A protein surface that mixes carboxylates with hydrophobic side chains poses a double problem: a binder must cover the nonpolar patches without stranding the charges beside them. The site considered here, on a fungal-type protein kinase domain-containing protein from Agaricomycetes, combines an acidic helix with neighbouring strands and loops. All structures and outcomes come from computational prediction, and no binding has been measured.

Target sequence: MPYDPTIQTEAQYVDNLGSSATEDKFHATYNGILAHWFPTSRGYIIDHQEPEYIIVRHAGGYRNPLLIVELKRPSKWTAAGQNEVLDDLQTYIEGQFKPTQYNTIYGVGGIGLYWMVCKMEKSGGPQPTLVLDWQNNIASDASYTQFQTIANLVYNII

Starting binder sequence: VLSRNEQFQLRYAIYRLRKKPKIPSPDSKTGRRLAGLDRDQFWRRVARRRARAARRLAELLRKAAQ

The binder is a 66-residue, three-helix miniprotein. Its first helix runs from the target's strand at Leu130 to the target's helix at Asp87, while its third reaches target Glu94. Each trial modifies the working design, the best so far, and is judged against it.

## Trial 1: Third-helix arginines

With R52Q and R56A, predicted affinity decreases sharply. Both binder arginines only graze target Pro126; afterwards Gln52 rests against it and Ala56 brushes target Gln127. These contacts do not explain the drop, although losing positive charge near an acidic target may contribute.

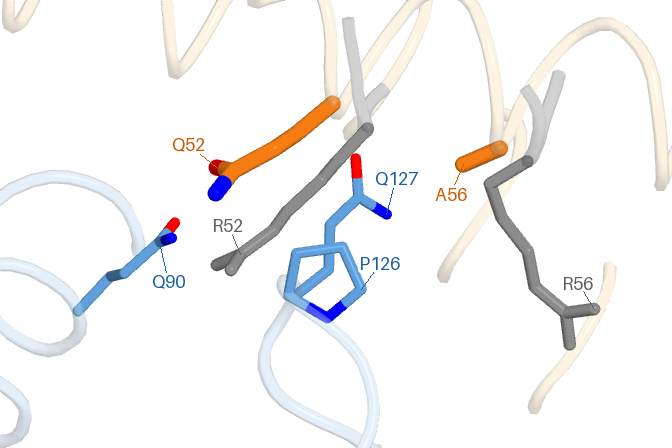
R52Q and R56A near target Pro126 and Gln127, with old side chains gray, new ones orange and target residues blue. The close-ups each come from a single predicted structure, whose polar contacts are dashed; only those that persist from model to model count as bonds in the text.

## Trial 2: Second and third helices

K29P, F42K and R49I bring a large decrease in predicted affinity. Binder Pro29 gains contact with target Asp88, Thr91 and Tyr92, but Ile49 gives up arginine's hydrogen bond to target Thr91 and salt bridge to Glu94. Binder position 42 engages the target in neither form, so any effect there is probably on the fold.

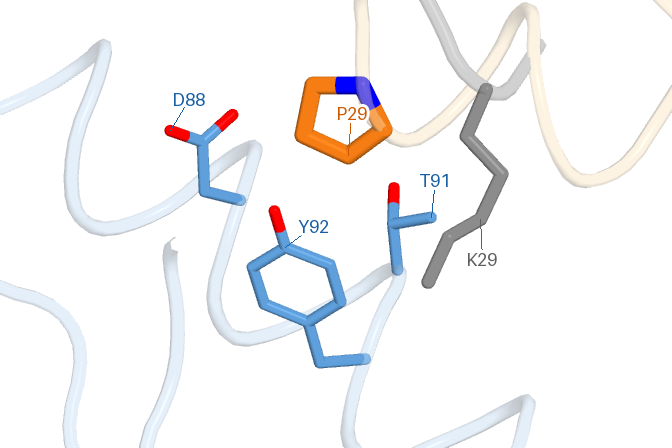
K29P near target Asp88, Thr91 and Tyr92, with the old binder superimposed on the new pose.

## Trial 3: Three basic residues

Predicted affinity is essentially unchanged by R16H, K19A and R49V. The binder loses salt bridges from positions 16 and 19 to target Asp87, and from 49 to Glu94. Binder His16 still touches Asp87, and Arg45 gains a hydrogen bond to target Thr91. These ion pairs appear dispensable, perhaps because water competes well for exposed charges.

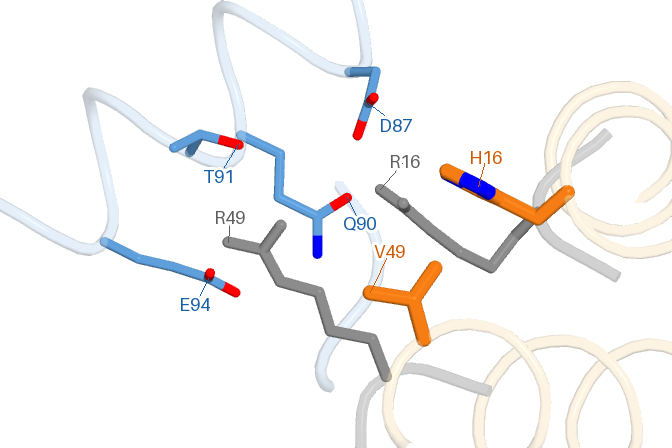
R49V and R16H with target Asp87, Gln90, Thr91 and Glu94.

## Trial 4: First-helix polar groups

After Q9A, Y12F and Y15A, predicted affinity decreases steeply, and the binder cannot be reliably placed. The replacements remove three hydrogen-bonding groups: binder Gln9 bonded to the target's Pro128 backbone, Tyr12 to its Gln90, and Tyr15 to its Asp87. Their individual costs cannot be separated.

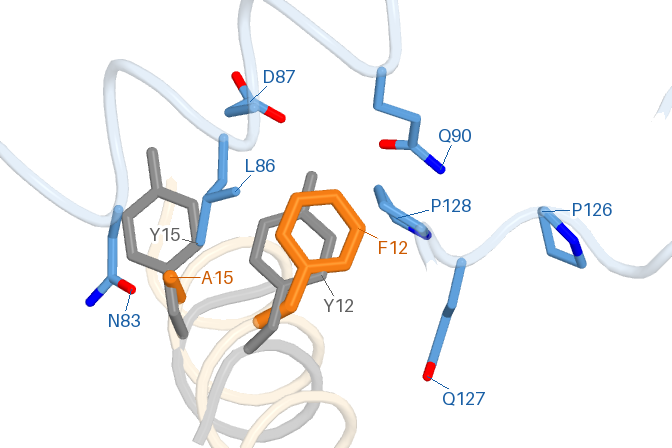
Y12F and Y15A near target Asn83, Leu86, Asp87 and Gln90.

## Trial 5: Positions 12, 19 and 49

Y12L, K19H and R49Y decrease predicted affinity greatly. Binder Tyr12 spanned target Leu86, Asp87, Gln90, Gln127 and Pro128; leucine reaches only Pro128. Binder His19 disengages, while Tyr49 hydrogen-bonds to target Thr91 and Glu94. Since trial 3 tolerated changes at 19 and 49, suspicion falls on position 12.

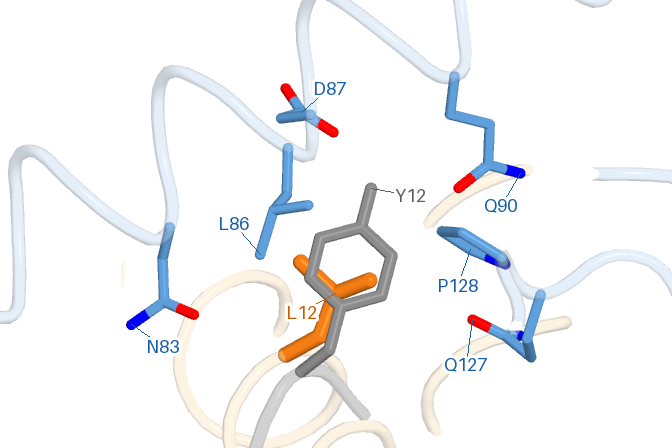
Y12L among target Leu86, Asp87, Gln90, Gln127 and Pro128.

## Trial 6: A charge reversal

Predicted affinity decreases with R16E and R49Y. Binder Glu16 puts a carboxylate beside target Asp87, where arginine formed a salt bridge, while Tyr49 hydrogen-bonds to target Glu94. Repulsion is a plausible cause, since histidine at 16 was tolerated.

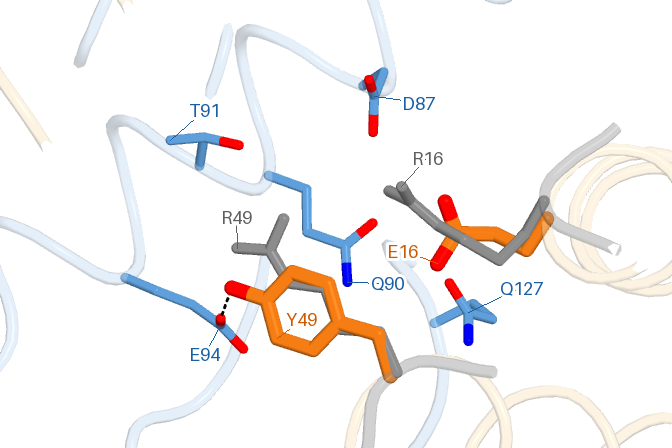
R49Y and R16E with target Asp87, Gln90, Thr91 and Glu94.

## Trial 7: Positions 5, 15 and 49

N5D, Y15R and R49P produce a severe decrease in predicted affinity, leaving the binding geometry uncertain. Binder Asn5 had hydrogen-bonded to the target's Leu130 backbone, and Tyr15 had covered its Asn83 and Asp87. Aspartate lacks asparagine's donor, arginine lacks the ring, and proline may distort the third helix.

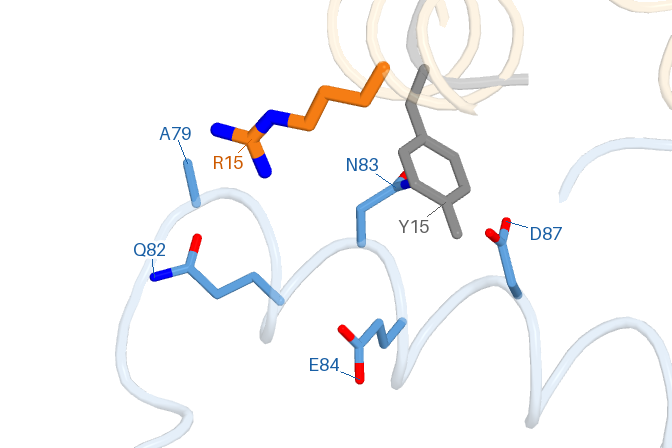
Y15R near target Asn83, Glu84 and Asp87.

## Trial 8: Positions 8 and 13

With F8M and A13S, predicted affinity increases. Binder Met8 keeps phenylalanine's contacts with target Leu86 and Leu130, exchanging Met116 and Pro128 for Thr129. Binder Ser13 adds a hydrogen bond to target Gln127, where alanine offered nothing. A more pliable side chain, the new bond or both may be responsible. Both replacements enter the working design.

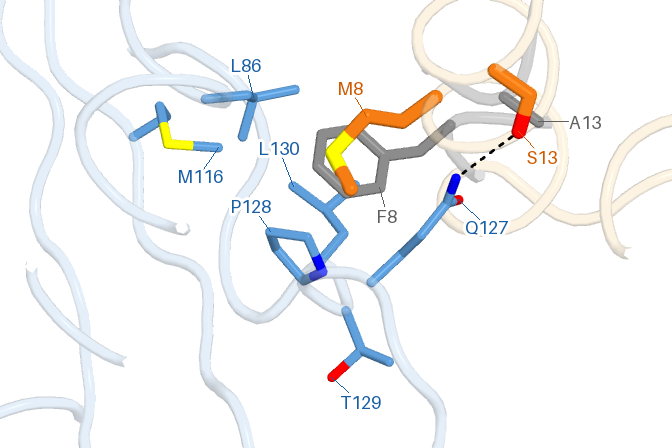
F8M and A13S with target Leu86, Gln127, Thr129 and Leu130.

## Trial 9: Positions 16, 30 and 33

R16Q, T30I and R33Y increase predicted affinity. Binder Gln16 converts the salt bridge with target Asp87 into a hydrogen bond. Ile30 of the binder settles onto target Thr91 and Tyr92, where threonine made only glancing contact. Binder Tyr33 surrenders arginine's salt bridge with target Glu52 but spreads over Glu50, Pro51, Thr91, Tyr92 and Gly95, hydrogen-bonding to Gln96 and the Tyr92 backbone. The second helix's broader footprint probably helps, and all three replacements are kept.

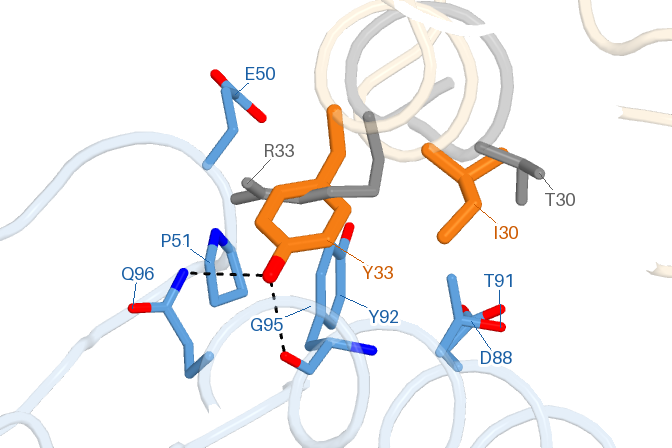
R33Y and T30I with target Glu50, Thr91, Tyr92, Gly95 and Gln96.

## Trial 10: The second helix

K29P, I30S and Y33R lead to a decrease in predicted affinity. Binder Pro29 forfeits the salt bridges that lysine now makes with target Glu23, Glu52 and Glu70. Binder Ser30 scarcely reaches target Tyr92, and Arg33 finds no lasting partner. The helix thus loses both ionic and nonpolar contact.

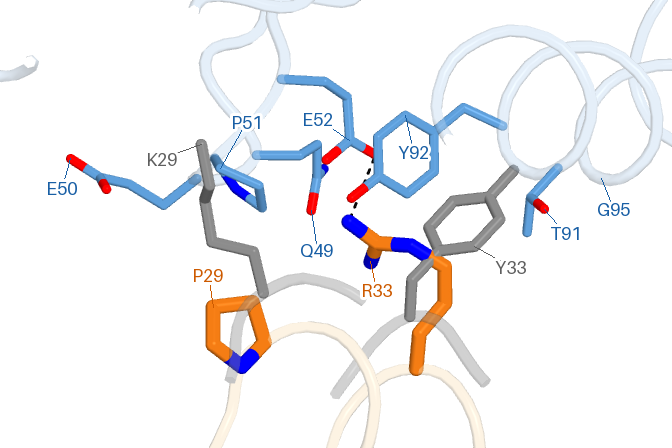
Y33R and K29P near target Glu50, Glu52, Thr91 and Tyr92.

## Trial 11: Positions 12, 15 and 19

Predicted affinity decreases drastically with Y12W, Y15I and K19W, and no dependable complex emerges. Binder Tyr12 had hydrogen-bonded to target Asp87 and Gln90, Tyr15 had lain across Asn83, Glu84 and Asp87, and Lys19 had paired with Asp87. Tryptophan may crowd this region, and isoleucine cannot supply a flat face.

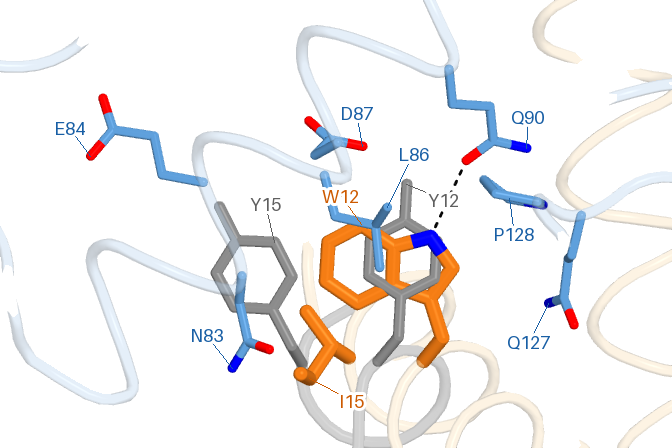
Y12W and Y15I near target Asn83, Glu84, Asp87 and Gln90.

## Trial 12: Charges on the first helix

Q9R and Y15E cause a large decrease in predicted affinity, with no trustworthy placement of the binder. Its Arg9 may be too long to reproduce glutamine's bond to the target's Pro128 backbone. Its Glu15 would bring negative charge to target Glu84 and Asp87, where a neutral ring had rested.

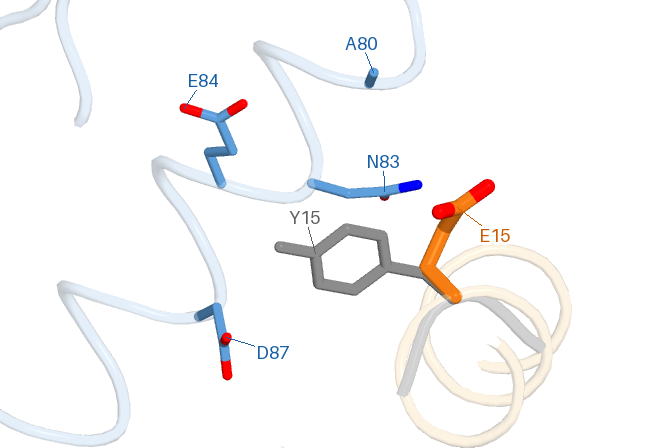
Y15E near target Ala80, Asn83, Glu84 and Asp87.

## Trial 13: Positions 4, 19 and 33

Under R4P, K19F and Y33Q, predicted affinity decreases. Binder positions 4 and 19 lose salt bridges to target Asp133 and Asp87, respectively. Binder Gln33 touches target Tyr92 and hydrogen-bonds to Glu52, but covers much less than tyrosine. As in trial 10, losing this ring may matter.

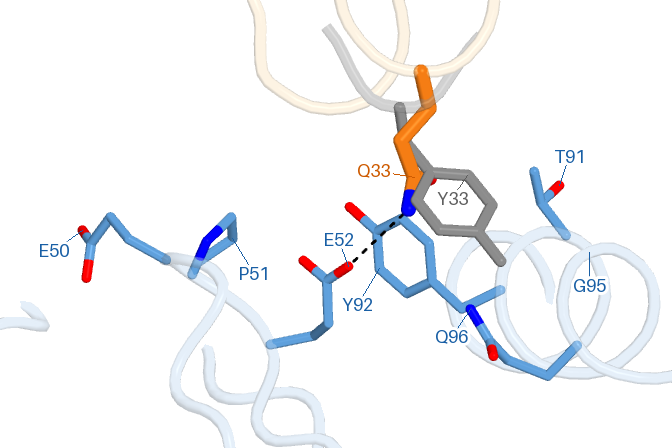
Y33Q near target Glu52, Tyr92, Gly95 and Gln96.

## Trial 14: Positions 4 and 34

R4Q and L34E leave predicted affinity about level, and neither is retained. Binder Gln4 loses the salt bridge to target Asp133, while Glu34 touches target Thr91 as leucine did. Here is another ion pair that the interface apparently can spare.

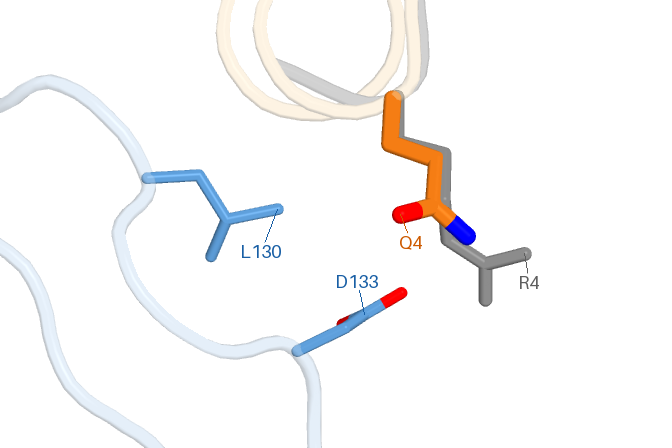
R4Q beside target Leu130 and Asp133.

## Trial 15: Positions 4, 8 and 30

R4K, M8F and I30T decrease predicted affinity. Binder Lys4 misses target Asp133, a loss tolerated in trial 14. Binder Phe8 regains target Met116 but loses Thr129, and Thr30 trades contact with target Thr91 and Tyr92 for a hydrogen bond to Asp88. This suggests that Met8, Ile30 or both contribute to the working design.

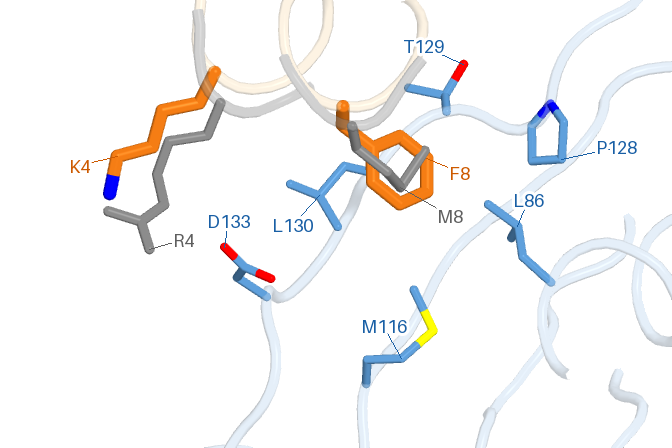
M8F and R4K with target Leu86, Met116, Thr129, Leu130 and Asp133.

## Trial 16: Positions 38, 49 and 64

Predicted affinity increases with D38T, R49K and A64L, and all three are kept. Binder Lys49 retains the contact with target Gln90 and the salt bridge to Asp87 that arginine had by now acquired, but releases Thr91 and Glu94. Binder positions 38 and 64 stay clear of the target throughout. The contacts do not explain the gain; overall charge or folding could be involved.

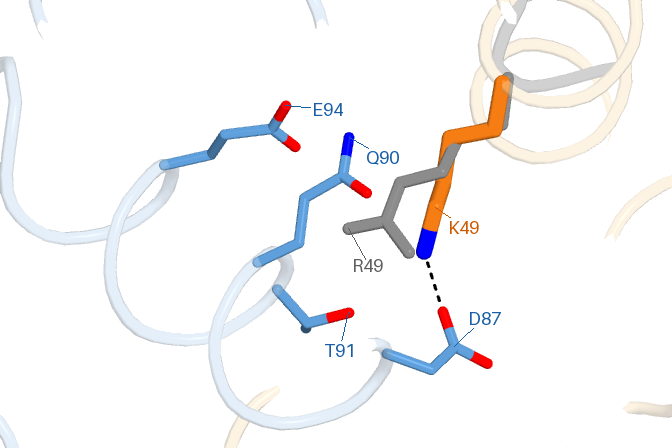
R49K with target Asp87, Gln90, Thr91 and Glu94.

## What the target favors

The best design carries F8M, A13S, R16Q, T30I, R33Y, D38T, R49K and A64L. Its interface is confidently modelled, and its predicted affinity is far above that of the starting binder.

Final binder sequence: VLSRNEQMQLRYSIYQLRKKPKIPSPDSKIGRYLAGLTRDQFWRRVARKRARAARRLAELLRKLAQ

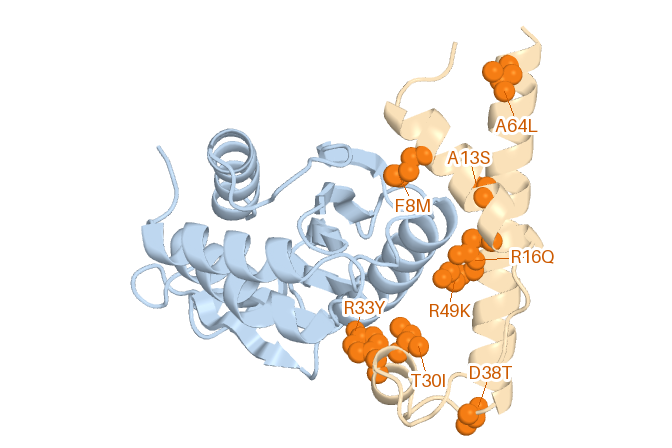
The final complex, with the target pale blue, the binder pale orange and side chains that differ from the start as orange spheres.

Although replacements were always tested in groups, the predictions favor two areas of close fit. On the binder's first helix, Asn5 and Gln9 offer amides to the target backbone at Leu130 and Pro128, Met8 covers target Leu86 and Leu130, and Ser13 offers a small hydroxyl to target Gln127. Binder positions 12 and 15 favor tyrosines flanking target Asp87; every trial altering either shows a large predicted loss.

On the second helix, the predictions favor hydrophobic Ile30 and aromatic Tyr33 over target Thr91 and Tyr92, with binder Lys29 facing the nearby glutamates. Binder position 16 suits a neutral hydrogen-bond donor and 49 accepts lysine, while the salt bridges from 4, 19 and 49 appear optional. The predictions argue against acidic side chains facing target Asp87, helical prolines, and removing binder Arg52 and Arg56 together.